# Mutating a nanobody against a desulfoferrodoxin-domain protein

The target is a protein containing a desulfoferrodoxin ferrous iron-binding domain. The site spans strands that carry aromatic and charged side chains, nearby loops and the N-terminal segment.

Target sequence: MQMEKTWICTEDILCGVNEPKDKASPTELEKKHIPVIEAPDRVKKDEPFEVRIEVGKLLAHPNEPGHFIEWIELYCGDTFLGHANFSGGASFPKASFTVKLSHAHGPLKVWDKCNLHGLWETTKEIKVE

Starting nanobody: EVQLAESGGGLVEPGGSLRLSCAASGRGIGRYPLGWGRQAPGKQRELVATIFPGGGTIYVDSVKGRFTISRDNAKNTVYLQMNSLKPEDTAVYYCNAARPSGGPWRLYSWGQGTQVTVSS

A model of the two together, with the target as the first chain:
């Protein structure tokens, strides 16, 4: 059994990972921050495939030095696959990664970080044959 | 399970610098977001900074621009470079690990702490 010590969060940006409360009816804030994952549902073992990620695809996110998407990280289960860092006002919050999997130890998972509105997550199931 | 051991605390004058180190060990430690929290006398514990497996970082506003978190995955070590220290930074600093996957972000483990005192 995992023992967890709860810290009192004084700032929302560090208090957890956000996701839509109702996936069928996301709010404007959620639409701006949900990372959208485009990837095949099934891939062949040890064959490269593309994973495309965009933040603000559902509803455009601001892109200014004071308000922007700072970075994206891609995982499969617990395995880190790639990182993209963005510059406010210049970089568009979209990245593409070429991935090769021998086995899927969980879904594709993306985290993105907004400098004002915290850490956001999307997952996508993937099968490796 | 993850084991964490902090070091590098001490007494420093305002405006000074310290570098904290955290030796991390355990199964799959490289897959954990790792970070630092602190607790000042008579205050609640607060998160300070987190570094993710890919190098992404998050800082609490009160330390942004003054503190830098980094990790050396080959050594399983996390560092907190603290510059421009203020008396308000006086606290016990704890290294922590968060859940590596799934569900809401939660601190999973932390160390014993190292004291940082900023005083004239």
């Amino acid at each position: 059994m995992q023992m967890e010590k709860t810290w009192i969060c004084t700032e929302d940006i560090l208090c957890g990972v956000n996701e839509p409360k109702d996936k069928a009816s996301p709010t404007e804030l959620e639409k701006k921050h949900i990372p959208v994952i485009e990837a095949p549902d099934r891939v062949k073992k040890d064959e490269p495939f593309e994973v495309r990620i965009e933040v603000g695809k559902l509803l455009a996110h601001p892109n200014e030095p004071g308000h922007f998407i700072e970075w994206i990280e891609l995982y499969c289960g617990d395995t880190f696959l790639g990182h993209a860092n963005f510059s406010g006002g210049a970089s568009f919050p979209k990245a593409s990664f070429t991935v090769k999997l021998s086995h899927a130890h969980g879904p594709l998972k993306v985290w993105d970080k907004c400098n004002l509105h915290g850490l956001w997550e999307t997952t996508k199931e993937i099968k490796v044959e | 399970e993850v084991q964490l051991a902090e070091s590098g605390g001490g007494l420093v004058e305002p405006g000074g610098s310290l570098r904290l180190s955290c030796a991390a060990s355990g199964r799959g430690i490289g897959r954990y977001p790792l970070g630092w929290g602190r607790q000042a006398p008579g205050k609640q514990r607060e998160l300070v900074a987190t570094i993710f497996p890919g190098g992404g970082t998050i800082y609490v506003d009160s330390v942004k621009g003054r503190f830098t978190i980094s990790r050396d995955n080959a050594k399983n070590t996390v560092y907190l470079q603290m510059n421009s220290l203020k008396p308000e930074d006086t606290a016990v600093y704890y290294c922590n690990a968060a859940r590596p996957s799934g569900g809401p972000w939660r601190l999973y483990s932390w160390g014993q702490g190292t004291q940082v005192t900023v005083s004239s």

None of these nanobodies has been made or assayed, so every structure and binding effect is a prediction. Numbering is sequential along each chain, not by an antibody scheme. Each variant is built from the best design so far and compared with it.

## Glycine 56 to glutamate, isoleucine 58 to leucine

What do these mutations do in CDR2, the second binding loop? Predicted affinity is far lower, and no reliable pose emerges. Originally, the Gly56 backbone hydrogen-bonds to target Glu73, while Ile58 rests against target Leu14 and Lys113. A glutamate could crowd or repel Glu73, though either mutation may be responsible.

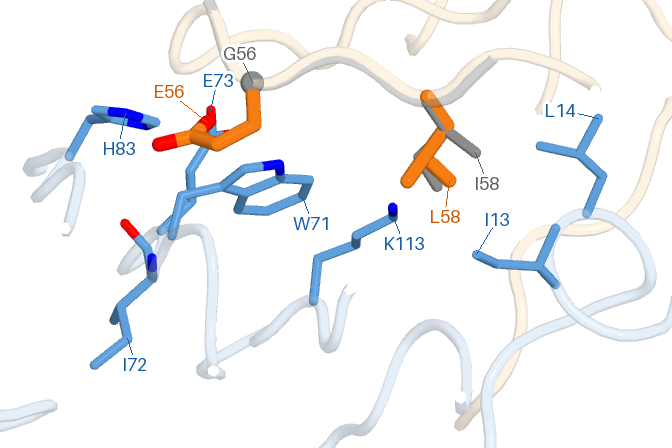
Glu56 and Leu58 overlaid on the earlier pose near target Glu73 and Lys113, with old side chains gray, new ones orange and target residues blue. Dashes in these pictures mark polar contacts in a single prediction; the discussion ignores those that don't recur across predictions.

## Tyrosine 108 to histidine

How does a smaller ring fare in CDR3? It gives much lower predicted affinity. Tyr108 has no stable target contact, so contacts do not explain why the variant cannot be placed confidently.

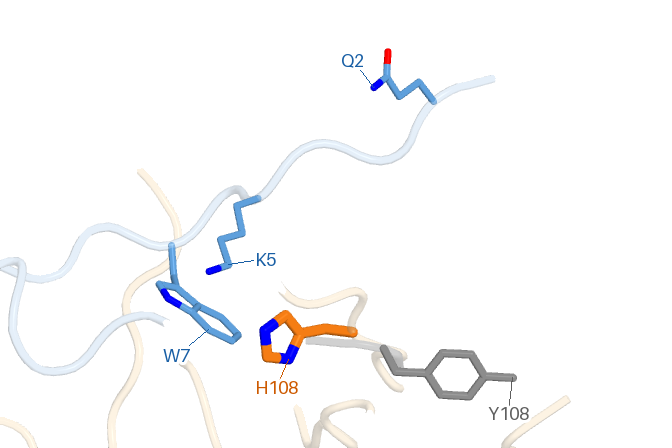
Tyrosine 108 to histidine, with target Gln2, Lys5 and Trp7.

## Glycine 56 to alanine, leucine 107 to methionine

What about an added methyl in CDR2 and methionine in CDR3? Predicted affinity drops sharply, leaving the pose uncertain. Even alanine might disturb the backbone's approach to target Glu73, but the variant also replaces the leucine lying against target Trp7.

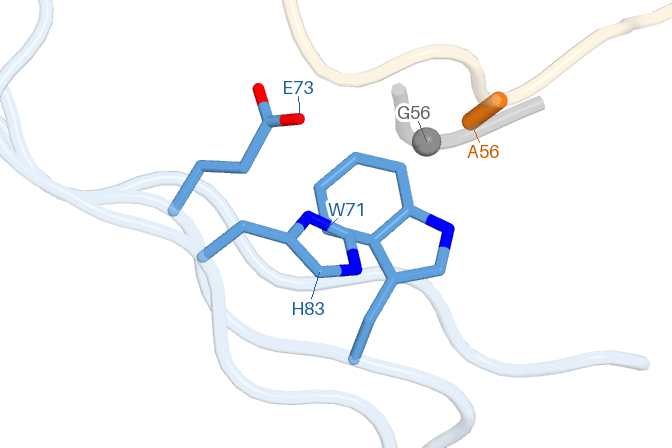
Glycine 56 to alanine, with target Trp71, Glu73 and His83.

## Proline 53 to tyrosine, leucine 107 to asparagine

What happens when two nonpolar positions gain polar groups? Predicted affinity is far lower, with no convincing pose. Pro53 in CDR2 normally meets target Tyr75 and Phe80, and Leu107 meets target Trp7. Those aromatic surfaces plausibly suit the original hydrocarbons better.

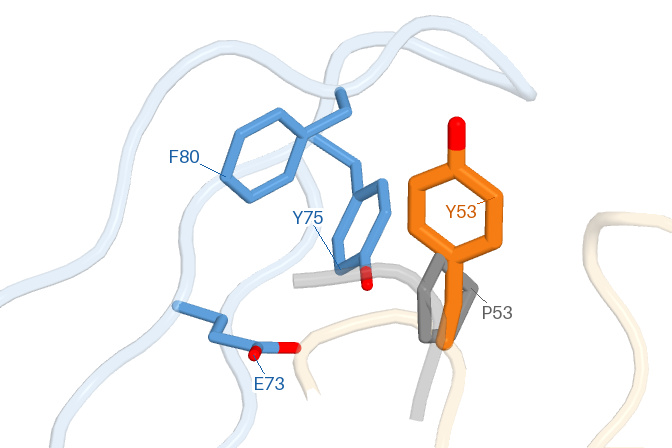
Proline 53 to tyrosine, with target Tyr75 and Phe80.

## Glycine 56 to tyrosine

What does a ring at position 56 do alone? It makes predicted affinity much lower and the binding mode unclear. Glycine's small size or flexibility probably lets its backbone reach target Glu73, which also fits the glutamate and alanine results.

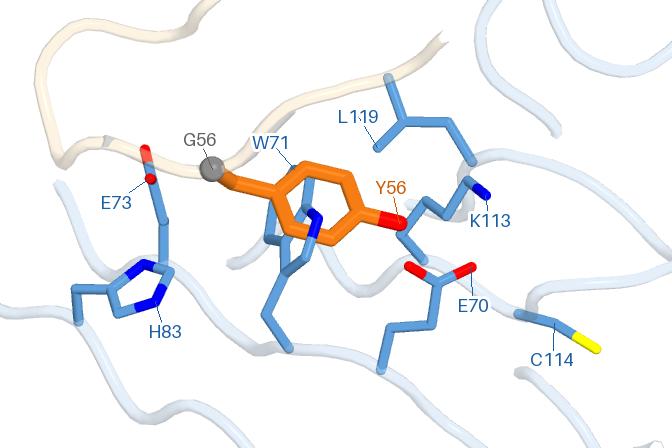
Glycine 56 to tyrosine, overlaid on the earlier pose beside target Trp71 and Glu73.

## Glycine 54 to lysine, threonine 57 to tyrosine

How do larger residues fare elsewhere in CDR2? Predicted affinity falls steeply, and no dependable pose remains. The Gly54 and Thr57 backbones originally bond to target Glu73 and Trp71, respectively, and extra bulk may spoil that close fit.

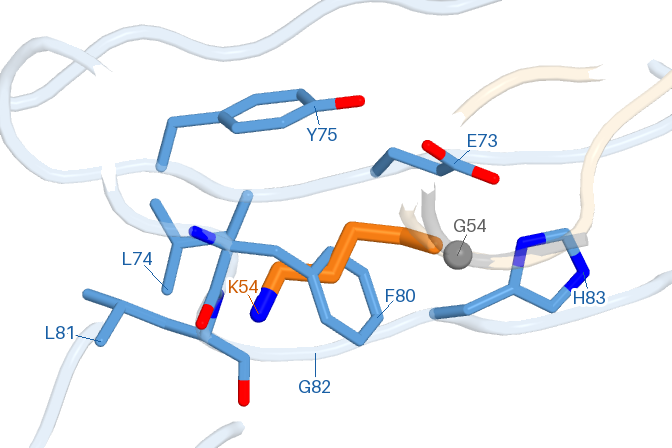
Glycine 54 to lysine, overlaid on the earlier pose near target Glu73, Phe80 and His83.

## Glycine 55 to serine, glycine 102 to aspartate

What if two glycines gain small polar side chains? Predicted affinity is higher, and both mutations carry forward. Ser55 only grazes target Glu73 and His83, where glycine had a backbone bond to Glu73. Position 102 has no stable contact before or after.

The gains appear in CDR3: Pro100 meets target Tyr75, the Ser101 backbone bonds to target Asp78, and Pro104 meets target Val17. The loop may settle differently, though neither mutation can be credited alone.

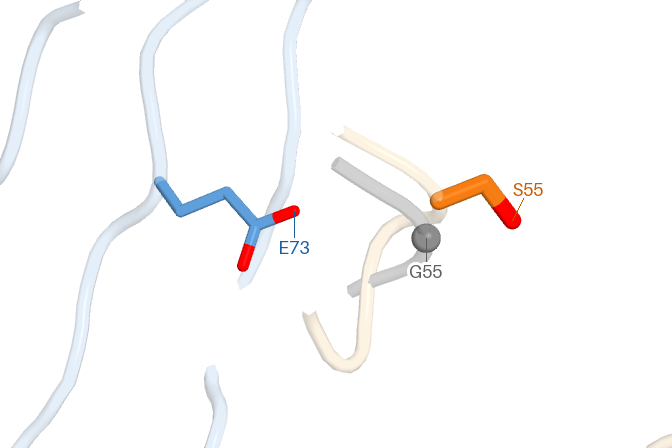
Glycine 55 to serine, with target Glu73.

## Glycine 54 to tyrosine, leucine 107 to isoleucine

How does the updated design respond to a ring and a leucine isomer? Its predicted affinity becomes far lower, without a trustworthy pose. Tyrosine may obstruct Gly54's backbone bonds to target Glu73 and His83, while isoleucine's branching could alter the fit against target Trp7.

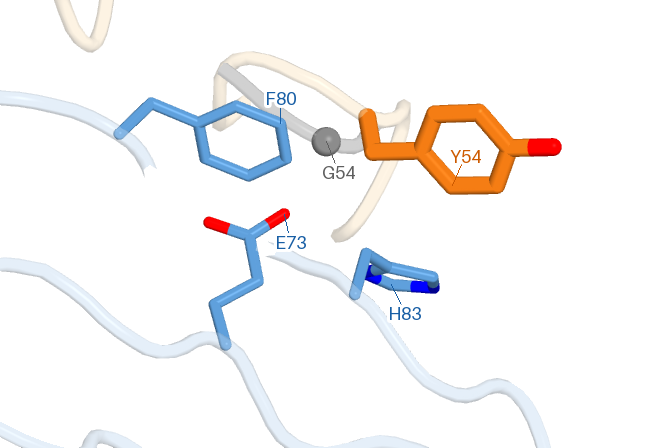
Glycine 54 to tyrosine, with target Glu73, Phe80 and His83.

## Phenylalanine 52 to tyrosine, glycine 54 to alanine

What do an extra hydroxyl and methyl do in CDR2? Together they give much lower predicted affinity and an unresolved pose. Phe52 nestles against target Trp71, Trp111 and Leu119, where burying a hydroxyl could be costly. Alanine may also disturb the backbone bonds to target Glu73 and His83.

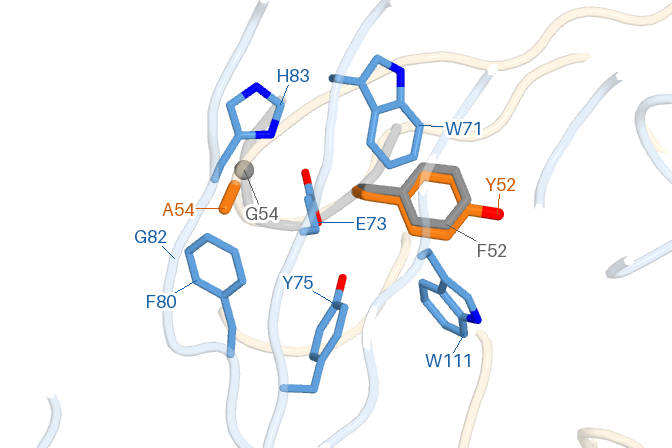
The new Tyr52 and Ala54 overlaid on the earlier pose near target Trp71, Glu73 and Trp111.

## Arginine 31 to asparagine

How does a shorter, neutral residue fare in CDR1? Predicted affinity rises, and the mutation is kept. Arginine only brushes target Phe80, whereas asparagine lies against target Thr79 and Phe80 and hydrogen-bonds to the latter's backbone. Its short amide seems well sized to reach that strand.

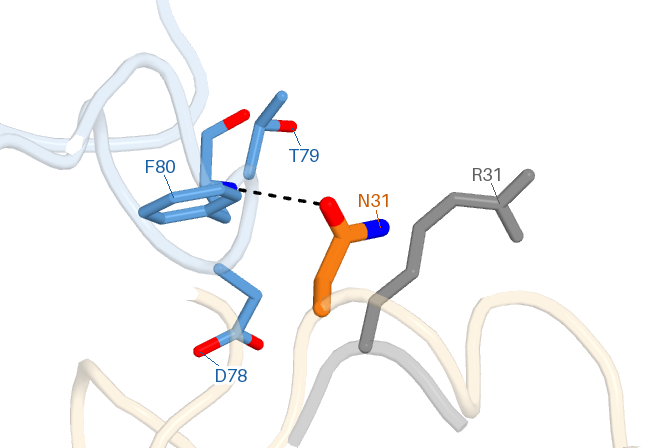
Arginine 31 to asparagine, with target Asp78, Thr79 and Phe80.

## Proline 53 to phenylalanine, proline 104 to leucine

What if larger hydrophobic residues replace two prolines? Predicted affinity is far lower. Phe53 retains the contacts with target Tyr75 and Phe80 and adds a backbone bond to Tyr75, but Leu104 trades target Val17 and Trp111 for Thr6. Binder Asn31 also loses its bond to Phe80. The new contacts apparently fail to offset the losses.

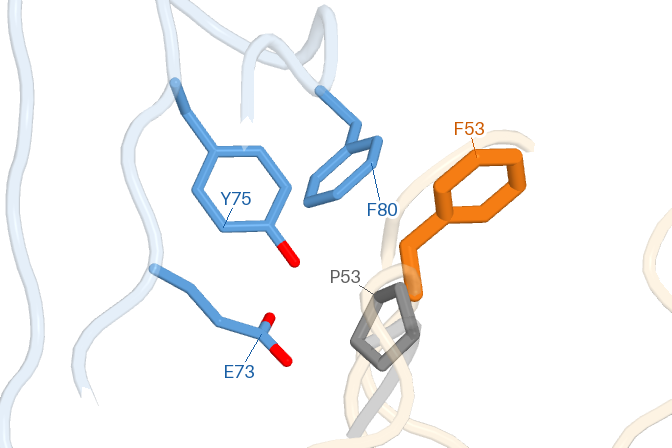
Proline 53 to phenylalanine, with target Tyr75 and Phe80.

## Tyrosine 32 to lysine, proline 100 to leucine

What comes of lysine in CDR1 and leucine in CDR3? The pair has higher predicted affinity, and both are retained. Leu100 keeps proline's contacts with target Tyr75 and Asp78 and its backbone bond to target Lys109, while also reaching target Thr79 and Trp111. Lys32 gives up a faint contact with Asp78.

Elsewhere, binder Ser55 and Thr57 gain backbone bonds to target Glu73 and Trp71, although binder Pro33 leaves Trp111. Leucine's reach is a plausible contributor, but its effect is not isolated.

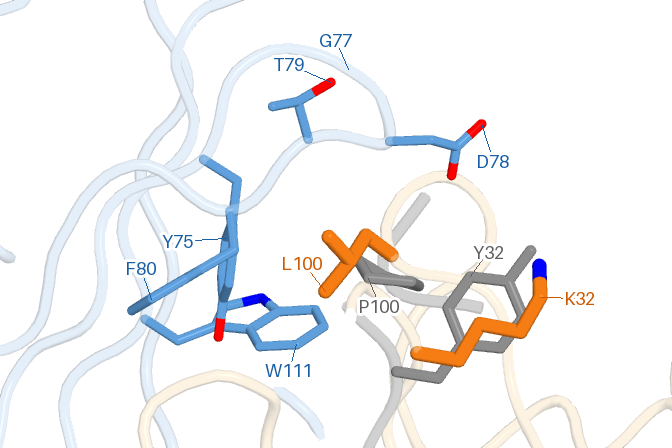
The new Leu100 and Lys32, with target Tyr75, Asp78, Thr79 and Trp111.

## Leucine 100 to serine, tyrosine 108 to leucine

How do two smaller CDR3 residues compare? Predicted affinity is lower. Ser100 merely skims target Asp78, giving up leucine's broad packing. Leu108 exchanges tyrosine's slight contacts with target Gln2 and Met3 for packing against target Trp7, which seems too little to compensate.

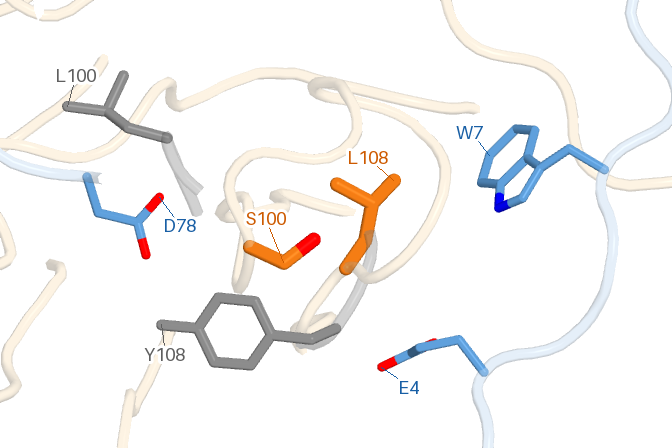
The new Ser100 and Leu108 near target Trp7 and Asp78, with the old binder overlaid on the new pose.

## Glycine 56 to aspartate, proline 104 to valine

What about a short acid and a branched hydrocarbon? Predicted affinity is much lower, and the pose is uncertain. Aspartate may disrupt Gly56's backbone bond to target Glu73, while valine replaces a ring fitted against target Val17, Trp111 and Leu119.

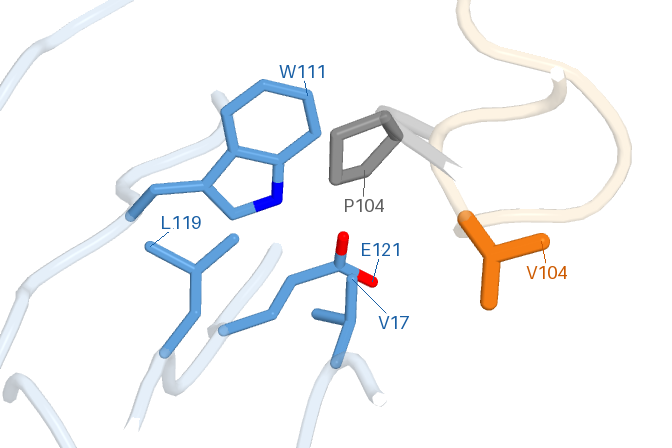
Proline 104 to valine, overlaid on the earlier pose near target Val17, Trp111 and Leu119.

## Proline 53 to arginine, proline 104 to glycine

What if these prolines become flexible residues? Predicted affinity declines, and the pose shifts. Arg53 still lies against target Tyr75 and Phe80, but Gly104 loses proline's hydrophobic contacts. Binder Asn31 switches its hydrogen bond from the backbone of target Phe80 to that of Asp78. Lost packing and looser loops may both contribute.

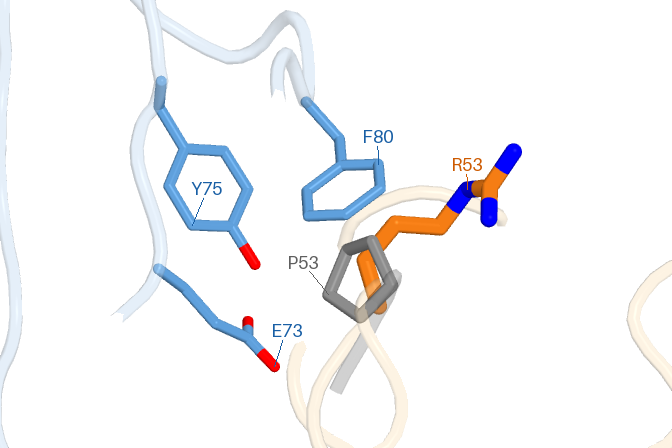
Proline 53 to arginine, with target Tyr75 and Phe80.

## Glycine 56 to histidine, serine 109 to leucine

How does added bulk in CDR2 and CDR3 play out? The result is far lower predicted affinity, with no reliable placement. Ser109 originally just grazes target Gln2, so disruption of Gly56's bond to target Glu73 is the likelier cause, in line with the lone tyrosine mutation there.

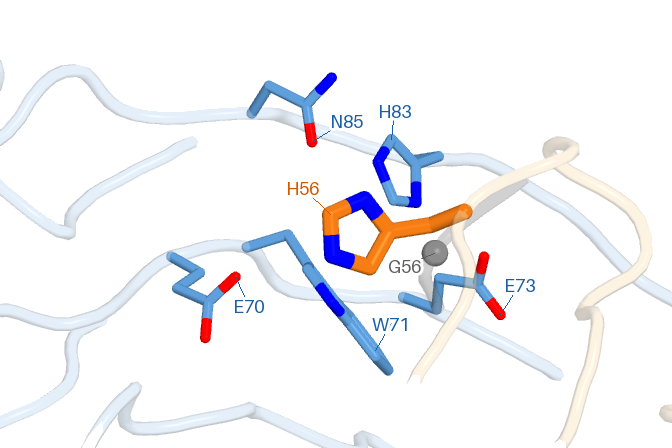
Glycine 56 to histidine, with target Trp71, Glu73 and His83.

## Proline 53 to leucine, tyrosine 108 to arginine

What happens when leucine and arginine replace two rings? Predicted affinity ends up much lower. Leu53 keeps the contacts with target Tyr75 and Phe80, while Arg108 loses tyrosine's light touch on the target's N-terminus. Binder Asn31 loses its bond to Phe80, and binder Ser101 its backbone bond to target Asp78, suggesting that the disturbance spreads across loops.

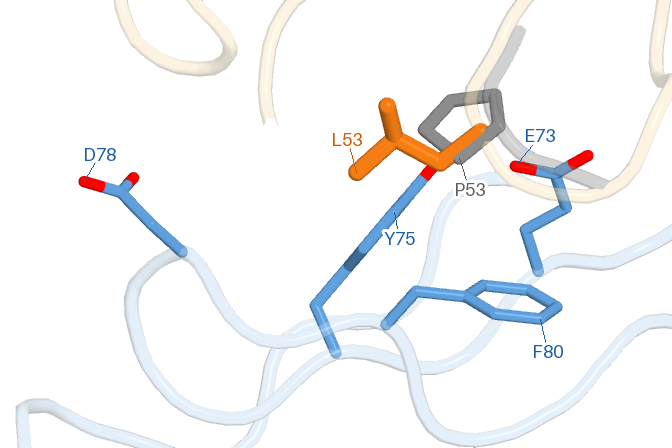
Proline 53 to leucine, with target Tyr75, Asp78 and Phe80.

## The final design: Asn31, Lys32, Ser55, Leu100 and Asp102

The best design overall combines arginine 31 to asparagine, tyrosine 32 to lysine, glycine 55 to serine, proline 100 to leucine and glycine 102 to aspartate. Its predicted affinity is far higher than the starting nanobody's, and its interface is modelled with confidence.

Final sequence: EVQLAESGGGLVEPGGSLRLSCAASGRGIGNKPLGWGRQAPGKQRELVATIFPGSGTIYVDSVKGRFTISRDNAKNTVYLQMNSLKPEDTAVYYCNAARLSDGPWRLYSWGQGTQVTVSS

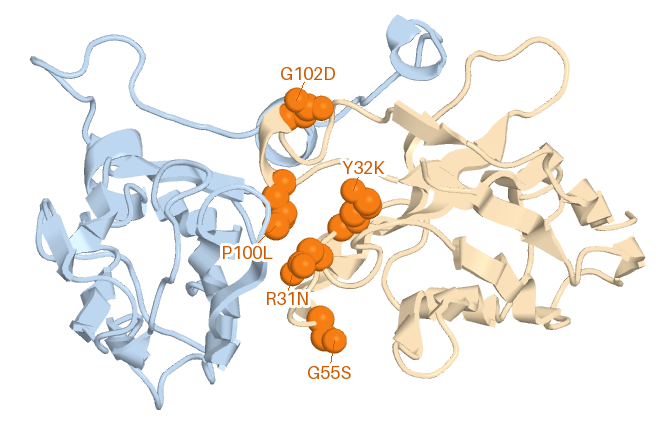
The final complex, with the target pale blue, the binder pale orange and mutated side chains as orange spheres.

## What this target wants

The predictions favor a compact CDR2 whose backbone at positions 54 to 57 bonds to target Glu73, His83 and Trp71. That means glycine at 54 and 56, with room for serine at 55. Beside them, nonpolar Phe52 and Pro53 cover the target's aromatic residues.

They also favor a short amide at binder position 31 to reach the backbone of target Phe80, and hydrophobic CDR3 residues: Leu100 against target Tyr75 and Trp111, and Pro104 and Trp105 against target Val17 and Leu119.

The clearest changes to avoid are bulk at binder position 56 and histidine at 108, each enough alone to lower predicted affinity sharply. Every variant replacing binder Phe52, Pro53, Gly54, Pro104 or Leu107 also has lower predicted affinity, so these are best kept, although paired mutations leave their individual roles less certain.